Editing a nanobody against ribosomal protein L9

The target is 50S ribosomal protein L9 from Mycoplasmatota, possibly just one domain of it: MKKLKSEIDGKKVTLGIQIGQDGKLFGAVTTKQIVEAFEQVHHILIDKKKVELSSDINSVGIYTATVQLHKDIKAQFEVHIIEK

The starting binder is a nanobody (VHH) of 119 residues: QVQLAETGGGLVQPGGARTLSCAASESVSSLVGVGWYRQAPGKPRELVAEIFSKGLIFYGDSLKGRFTISRDNAANTVNLQMNNLAPEDTALYYCNALKWVNGIAMDYWGQGTQVTVSS

Predicted structure:
Amino acid sequence: MKKLKSEIDGKKVTLGIQIGQDGKLFGAVTTKQIVEAFEQVHHILIDKKKVELSSDINSVGIYTATVQLHKDIKAQFEVHIIEK
Amino acid sequence: QVQLAETGGGLVQPGGARTLSCAASESVSSLVGVGWYRQAPGKPRELVAEIFSKGLIFYGDSLKGRFTISRDNAANTVNLQMNNLAPEDTALYYCNALKWVNGIAMDYWGQGTQVTVSS
């Protein structure tokens, strides 16, 4: 678990999201989308049910995802949201 | 696929300034984004700054106004101006590029350039 934490900590994933006419995100950004992108980029499987975001994603920006790996072990990675 | 070369590292005095430059094998204006990350010993890699083709710029939280990223299309480089450097800025600085591959923003990394801020 501590080795897996070190493999996740400090990593990032970037998602391109469509922006509506009013400049807001079209649709929700889900933990499923985030963990799937993380797997494609880093080849690390993360259980989406163990992921918690720093806030709801409703605009471009940088967000923090926290992964509960074990009762006392958490890892963090960045989620960068940009316009597609 | 995307090759990145960092230059500009070295030893610098506290309070000093330094510019890092990242040259890319593809046009820096056509990549999704190009940016700088850094890693100090025993710490995870962290974002310093990133500039995207559509104009969005991200800065790391800990840098607050001391660093500026810019894209030089004529030189085909992305540059990081670092001001008021302190020992805590000592790290290996990596260039990062993003390119769309099958709808995924894939990361490419350079080898890094060391910046050392001595007392």

Residues are numbered sequentially along each chain, not by an antibody scheme. The target's site takes in strand residues K12 to T14, G16, G61, I62 and H80 to E83, helix residues Q40 to H42, and loop residues G10, V60 and K84. The binder's CDR2 loop lies mainly over V60 to I62 and I82, while CDR3 covers K12, T14, G16, Q40 and V41. Both reach K84, and E50 in CDR2 and Y37 in the framework also meet K12.

All structures and outcomes here are computed predictions, and none has been tested experimentally. Each step makes an edit to the working design, the best one so far, and is compared with it.

We begin with D107V in CDR3, where the binder's aspartate forms a salt bridge with the target's K12. If we introduce it, what we expect to see is looser binding. The variant cannot be placed on the target with confidence. Valine's side chain offers lysine neither a charge nor a hydrogen bond, which may be why.

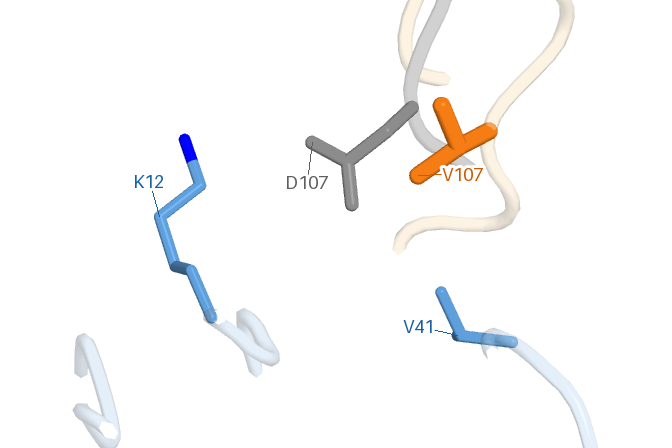
D107V near the target's K12 and V41, with the old side chain gray, the new one orange and target residues blue. In every panel, a dashed line is a polar contact in that particular model; the text follows the consensus of the predictions, so the two can differ.

Next is F52W in CDR2, where the phenylalanine rests against the target's I82. Of the working design and this variant, the better predicted binder is the working design. The variant's position on the target is uncertain. Tryptophan is still aromatic, so the likely trouble is fitting its larger double ring into this space.

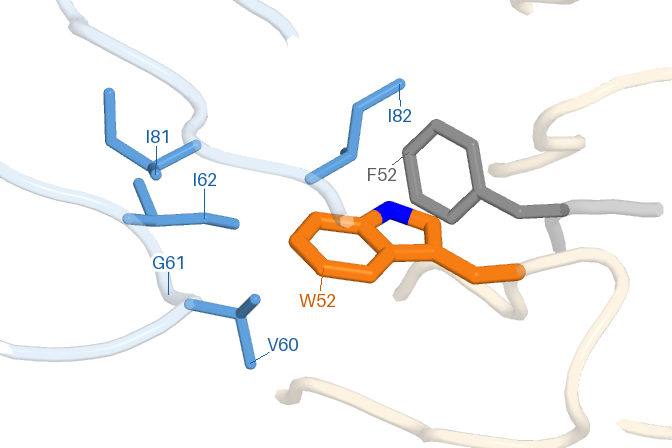
F52W with the target's V60, G61, I62, I81 and I82.

F58V changes another CDR2 ring, one that covers the target's G61, I62 and I82. If it is applied, binding is predicted to go down. No reliable binding arrangement emerges. Glycine has no side chain, so G61 leaves a flat surface that suits a broad ring, and valine is probably too small to span the patch.

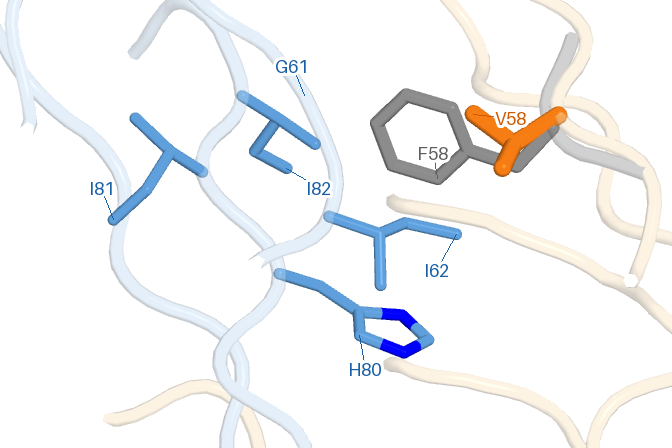
F58V laid onto the earlier design's pose, with the target's G61, I62 and H80 to I82.

D107S puts serine in place of the aspartate paired with the target's K12. Set against the working design, its predicted binding is judged worse. Its placement is doubtful, so we cannot read off new contacts. Serine can make hydrogen bonds, but it may be too short to make a useful one from here.

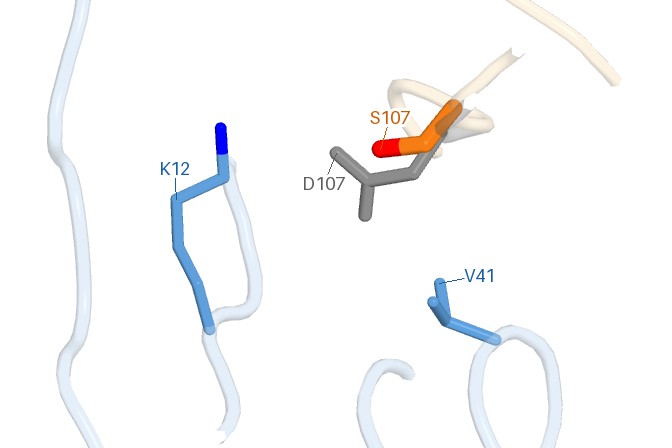
D107S with the target's K12 and V41.

D107F swaps the same salt bridge to the target's K12 for an aromatic ring. It is predicted to leave the nanobody a far poorer binder, with no dependable fit to the target. Phenylalanine presumably brings rigid bulk next to the lysine while giving it no hydrogen-bonding partner.

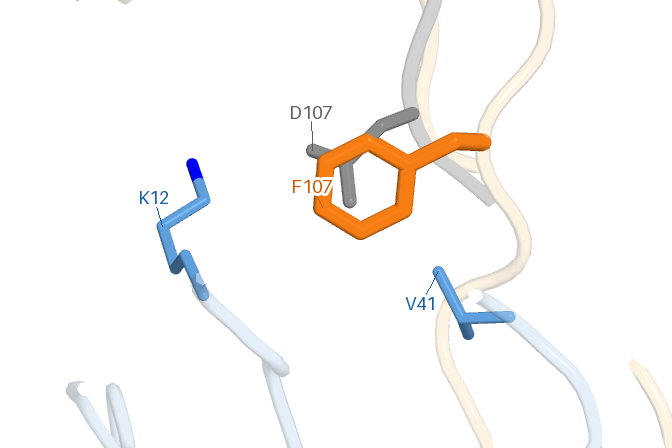
D107F beside the target's K12 and V41.

I104E replaces a CDR3 isoleucine that leans on the target's Q40. The prediction flags a possible affinity loss. The glutamate still meets Q40, and the binder's Y37 gains a hydrogen bond to the target's K12, but the binder's M106 loses touch with the target's V41. A charge here may unsettle the way the loop lies along the helix.

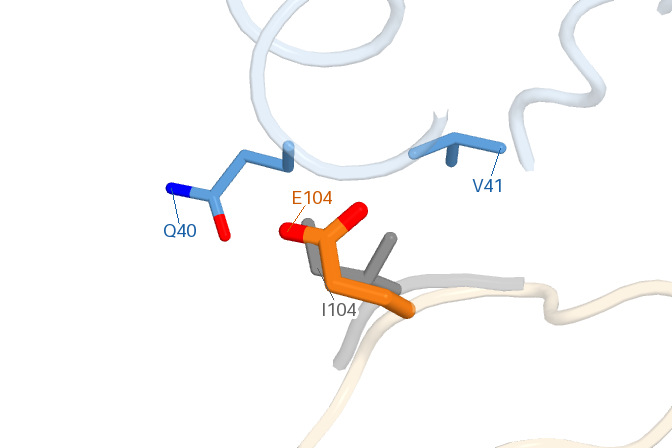
I104E with the target's Q40 and V41.

F58H tries a different ring over the target's G61, I62 and I82. With histidine there, we expect looser binding. The complex is too uncertain to interpret in detail. Histidine is smaller and more polar than phenylalanine, and taken with F58V, this suggests that the patch prefers a large nonpolar face.

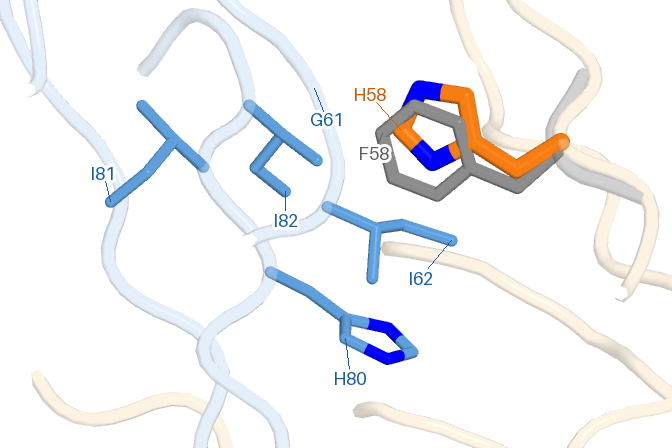
F58H laid onto the earlier design's pose, with the target's G61, I62 and H80 to I82.

E50Y replaces the CDR2 glutamate that also forms a salt bridge with the target's K12. Of the two designs, the working design is by far the better predicted binder. The variant finds no convincing position. The edit removes a charge and adds a large ring at once, and either could be responsible.

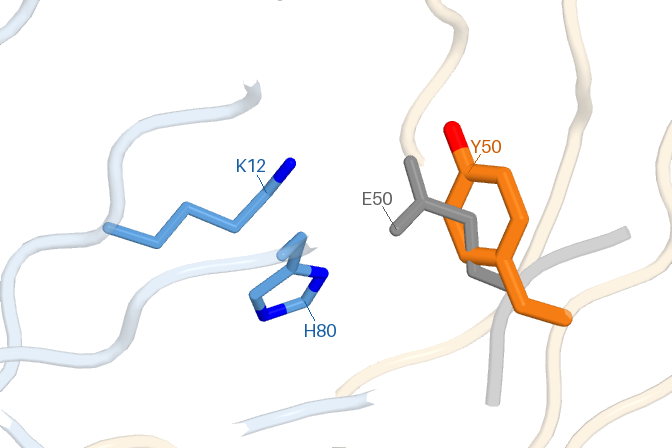
E50Y with the target's K12 and H80.

F52Y adds a hydroxyl to the ring that rests on the target's I82. If it is applied, predicted binding goes up. Tyrosine keeps the I82 contact, while the binder's E50 loses its salt bridge to the target's K12. These contacts do not explain the gain, though a single ring seems to fit better than tryptophan's double one. F52Y joins the working design.

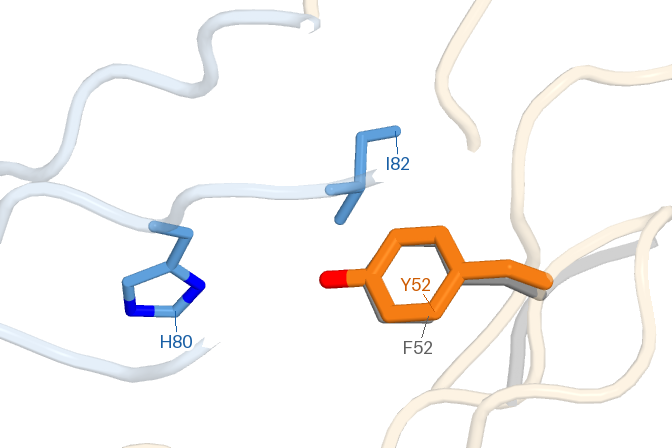
F52Y with the target's H80 and I82.

L56V shortens a CDR2 leucine that sits against the target's V60 and I82. Compared with the updated working design, the variant's modelled binding comes out worse. Valine makes no lasting contact with the target. It is nonpolar like leucine but one carbon shorter, so the likely problem is reach.

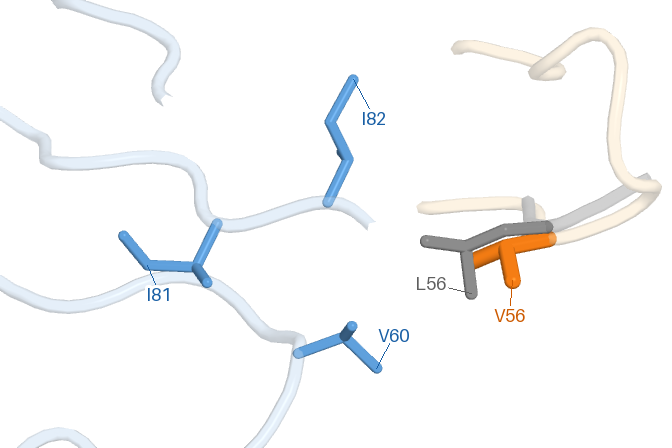
L56V with the target's V60, I81 and I82.

K54W changes a CDR2 lysine that lies along the target's E83 and hydrogen bonds to the backbone of its K84. The edit is predicted to make a much poorer binder, whose location on the target is unresolved. A rigid tryptophan probably cannot copy the flexible lysine's reach to that backbone, and it has no positive charge to complement E83.

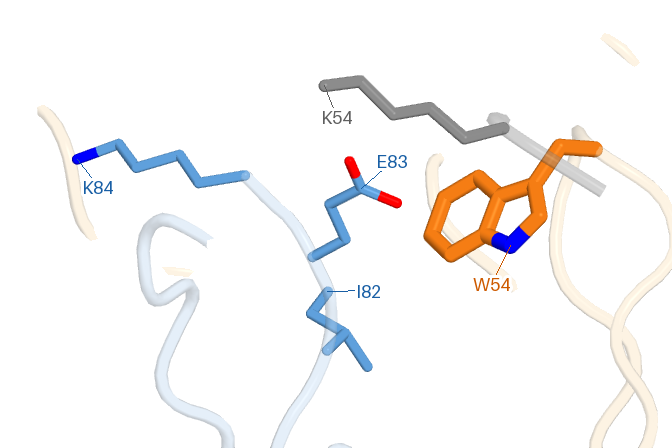
K54W with the target's I82, E83 and K84.

K99T alters a CDR3 lysine with no consistent target contact. The prediction flags this edit as probably making no difference to affinity. Threonine also stays clear of the target, which is the likely reason: a residue can belong to a binding loop without being part of the interface. The working design keeps K99.

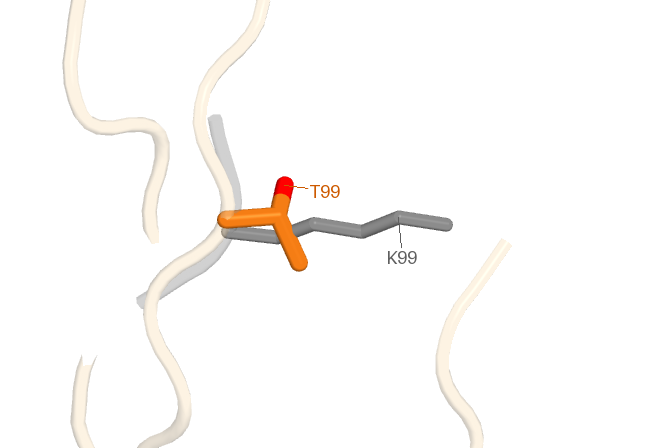
K99T, with no target residue close enough to be drawn.

D107T returns to the aspartate that pairs with the target's K12. If we introduce threonine, we expect much looser binding. The variant has no trustworthy placement. Threonine combines a short hydroxyl-bearing side chain, like serine's, with branching next to the backbone, like valine's, and probably cannot engage the lysine well.

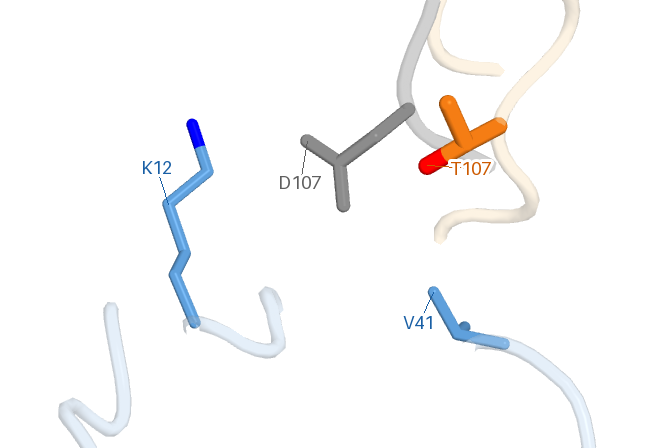
D107T with the target's K12 and V41.

I104L exchanges the isoleucine against the target's Q40 for its isomer. Of the working design and the variant, neither is the better predicted binder. Leucine keeps the Q40 contact. Together with I104E, this suggests that nonpolar character matters more here than exact shape. I104 stays.

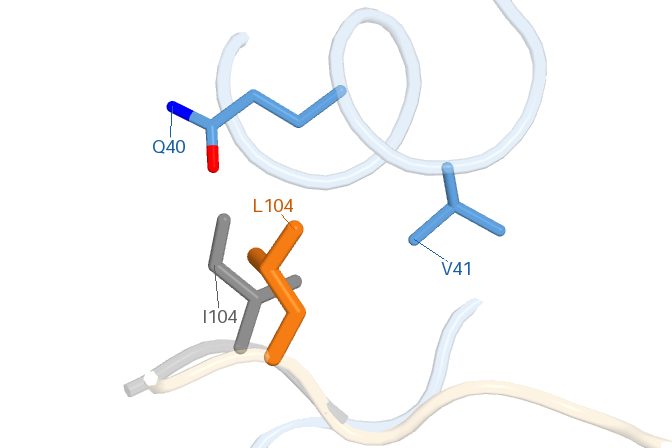
I104L beside the target's Q40 and V41.

N96R changes a CDR3 asparagine that hydrogen bonded to the target's K12 at the start and now only grazes it. If it is applied, binding is predicted to fall sharply. No credible complex results. Arginine would put a long, positively charged side chain beside a positive lysine, so crowding and repulsion are both plausible causes.

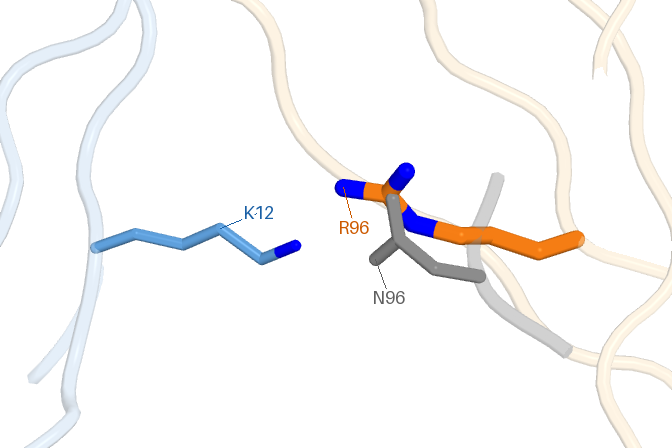
N96R with the target's K12.

W100Y replaces the CDR3 tryptophan that lies against the target's G16 and K84. Weighed against the working design, its predicted binding is judged better. Yet tyrosine only brushes the target's G16, I82 and K84, so the contacts do not account for the improvement. Perhaps the smaller ring lets the loop settle more easily. W100Y is carried forward alongside F52Y.

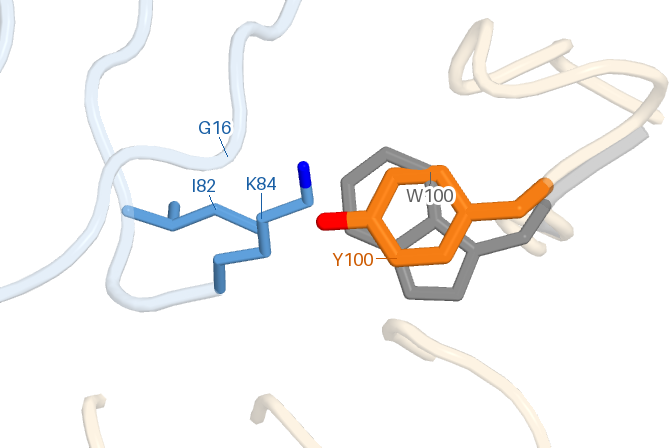
W100Y with the target's G16, I82 and K84.

L98F enlarges a CDR3 leucine that rests on the target's T14. It is predicted to leave the nanobody a far poorer binder than the working design. How the variant would sit is unclear. Both side chains are nonpolar, so the likely explanation is that the space over T14 cannot take a rigid ring.

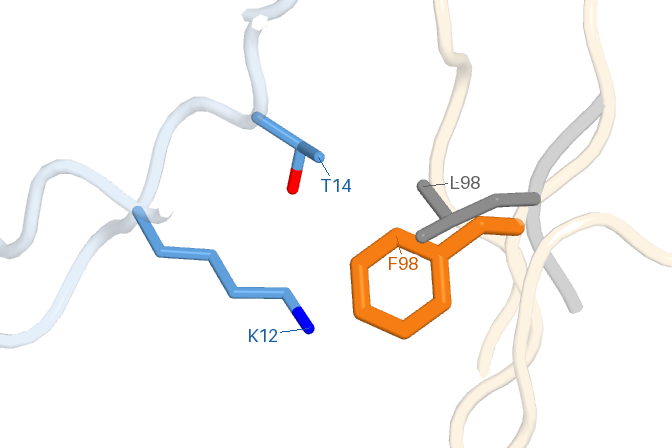
L98F with the target's K12 and T14.

K54D reverses the charge of the lysine that runs along the target's E83 and bonds to the backbone of its K84. The prediction flags a possible large affinity loss. The aspartate sits close to E83, negative beside negative, and the binder's L56 loses its hold on the target's V60 and I82. Repulsion probably shifts this part of CDR2, showing how an edit can cost a neighbor its contacts.

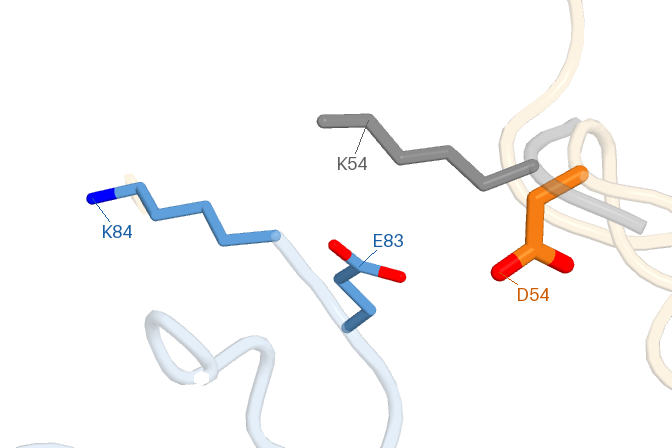
K54D with the target's E83 and K84.

D107Q puts glutamine in place of the aspartate salt-bridged to the target's K12. If we introduce it, what we expect to see is tighter binding. Glutamine hydrogen bonds to the backbone of K12 and lies against both K12 and the target's V41. The binder's Y37 and N96 also gain hydrogen bonds to K12, and its E50 regains the salt bridge.

Position 107 therefore does not need a negative charge. Glutamine probably succeeds by pairing length and flexibility with a polar tip, a combination that valine, serine, threonine and phenylalanine lack, though those were tried on earlier working designs. D107Q is kept.

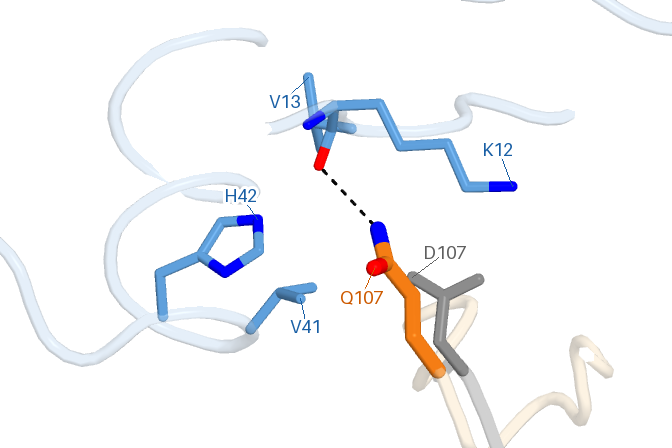
D107Q with the target's K12, V13, V41 and H42.

The best design overall is F52Y/W100Y/D107Q. Its interface is modelled with confidence, and it is predicted to bind far better than the starting nanobody.

Its sequence is: QVQLAETGGGLVQPGGARTLSCAASESVSSLVGVGWYRQAPGKPRELVAEIYSKGLIFYGDSLKGRFTISRDNAANTVNLQMNNLAPEDTALYYCNALKYVNGIAMQYWGQGTQVTVSS

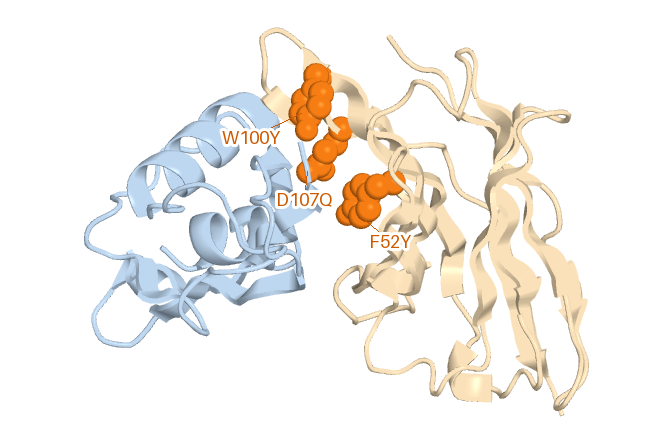
The whole final complex, with the target pale blue, the binder pale orange and the side chains that differ from the start as orange spheres.

The predictions favor a binder that surrounds the target's K12 with polar partners: E50 for a salt bridge, Y37 and N96 for hydrogen bonds, and Q107 to reach the backbone and nearby V41. They count against short or nonpolar replacements at 107, tyrosine at 50 and arginine at 96.

Over the target's V60, G61, I62 and I82, they favor well-fitted, largely nonpolar side chains on the binder: tyrosine at 52, leucine at 56 and phenylalanine at 58. Tryptophan at 52, valine at 56, and valine or histidine at 58 are best avoided. Beside the target's E83 and K84, they favor the binder's long, positive K54, and strongly disfavor aspartate or tryptophan there.

Along the rest of CDR3, the predictions favor leucine over phenylalanine at 98, against the target's T14, and isoleucine or leucine over glutamate at 104, against its Q40. The binder's A105 and M106 also touch the target here but were never varied. Position 100 does better with tyrosine than tryptophan despite making little contact, and 99 accepts lysine or threonine alike.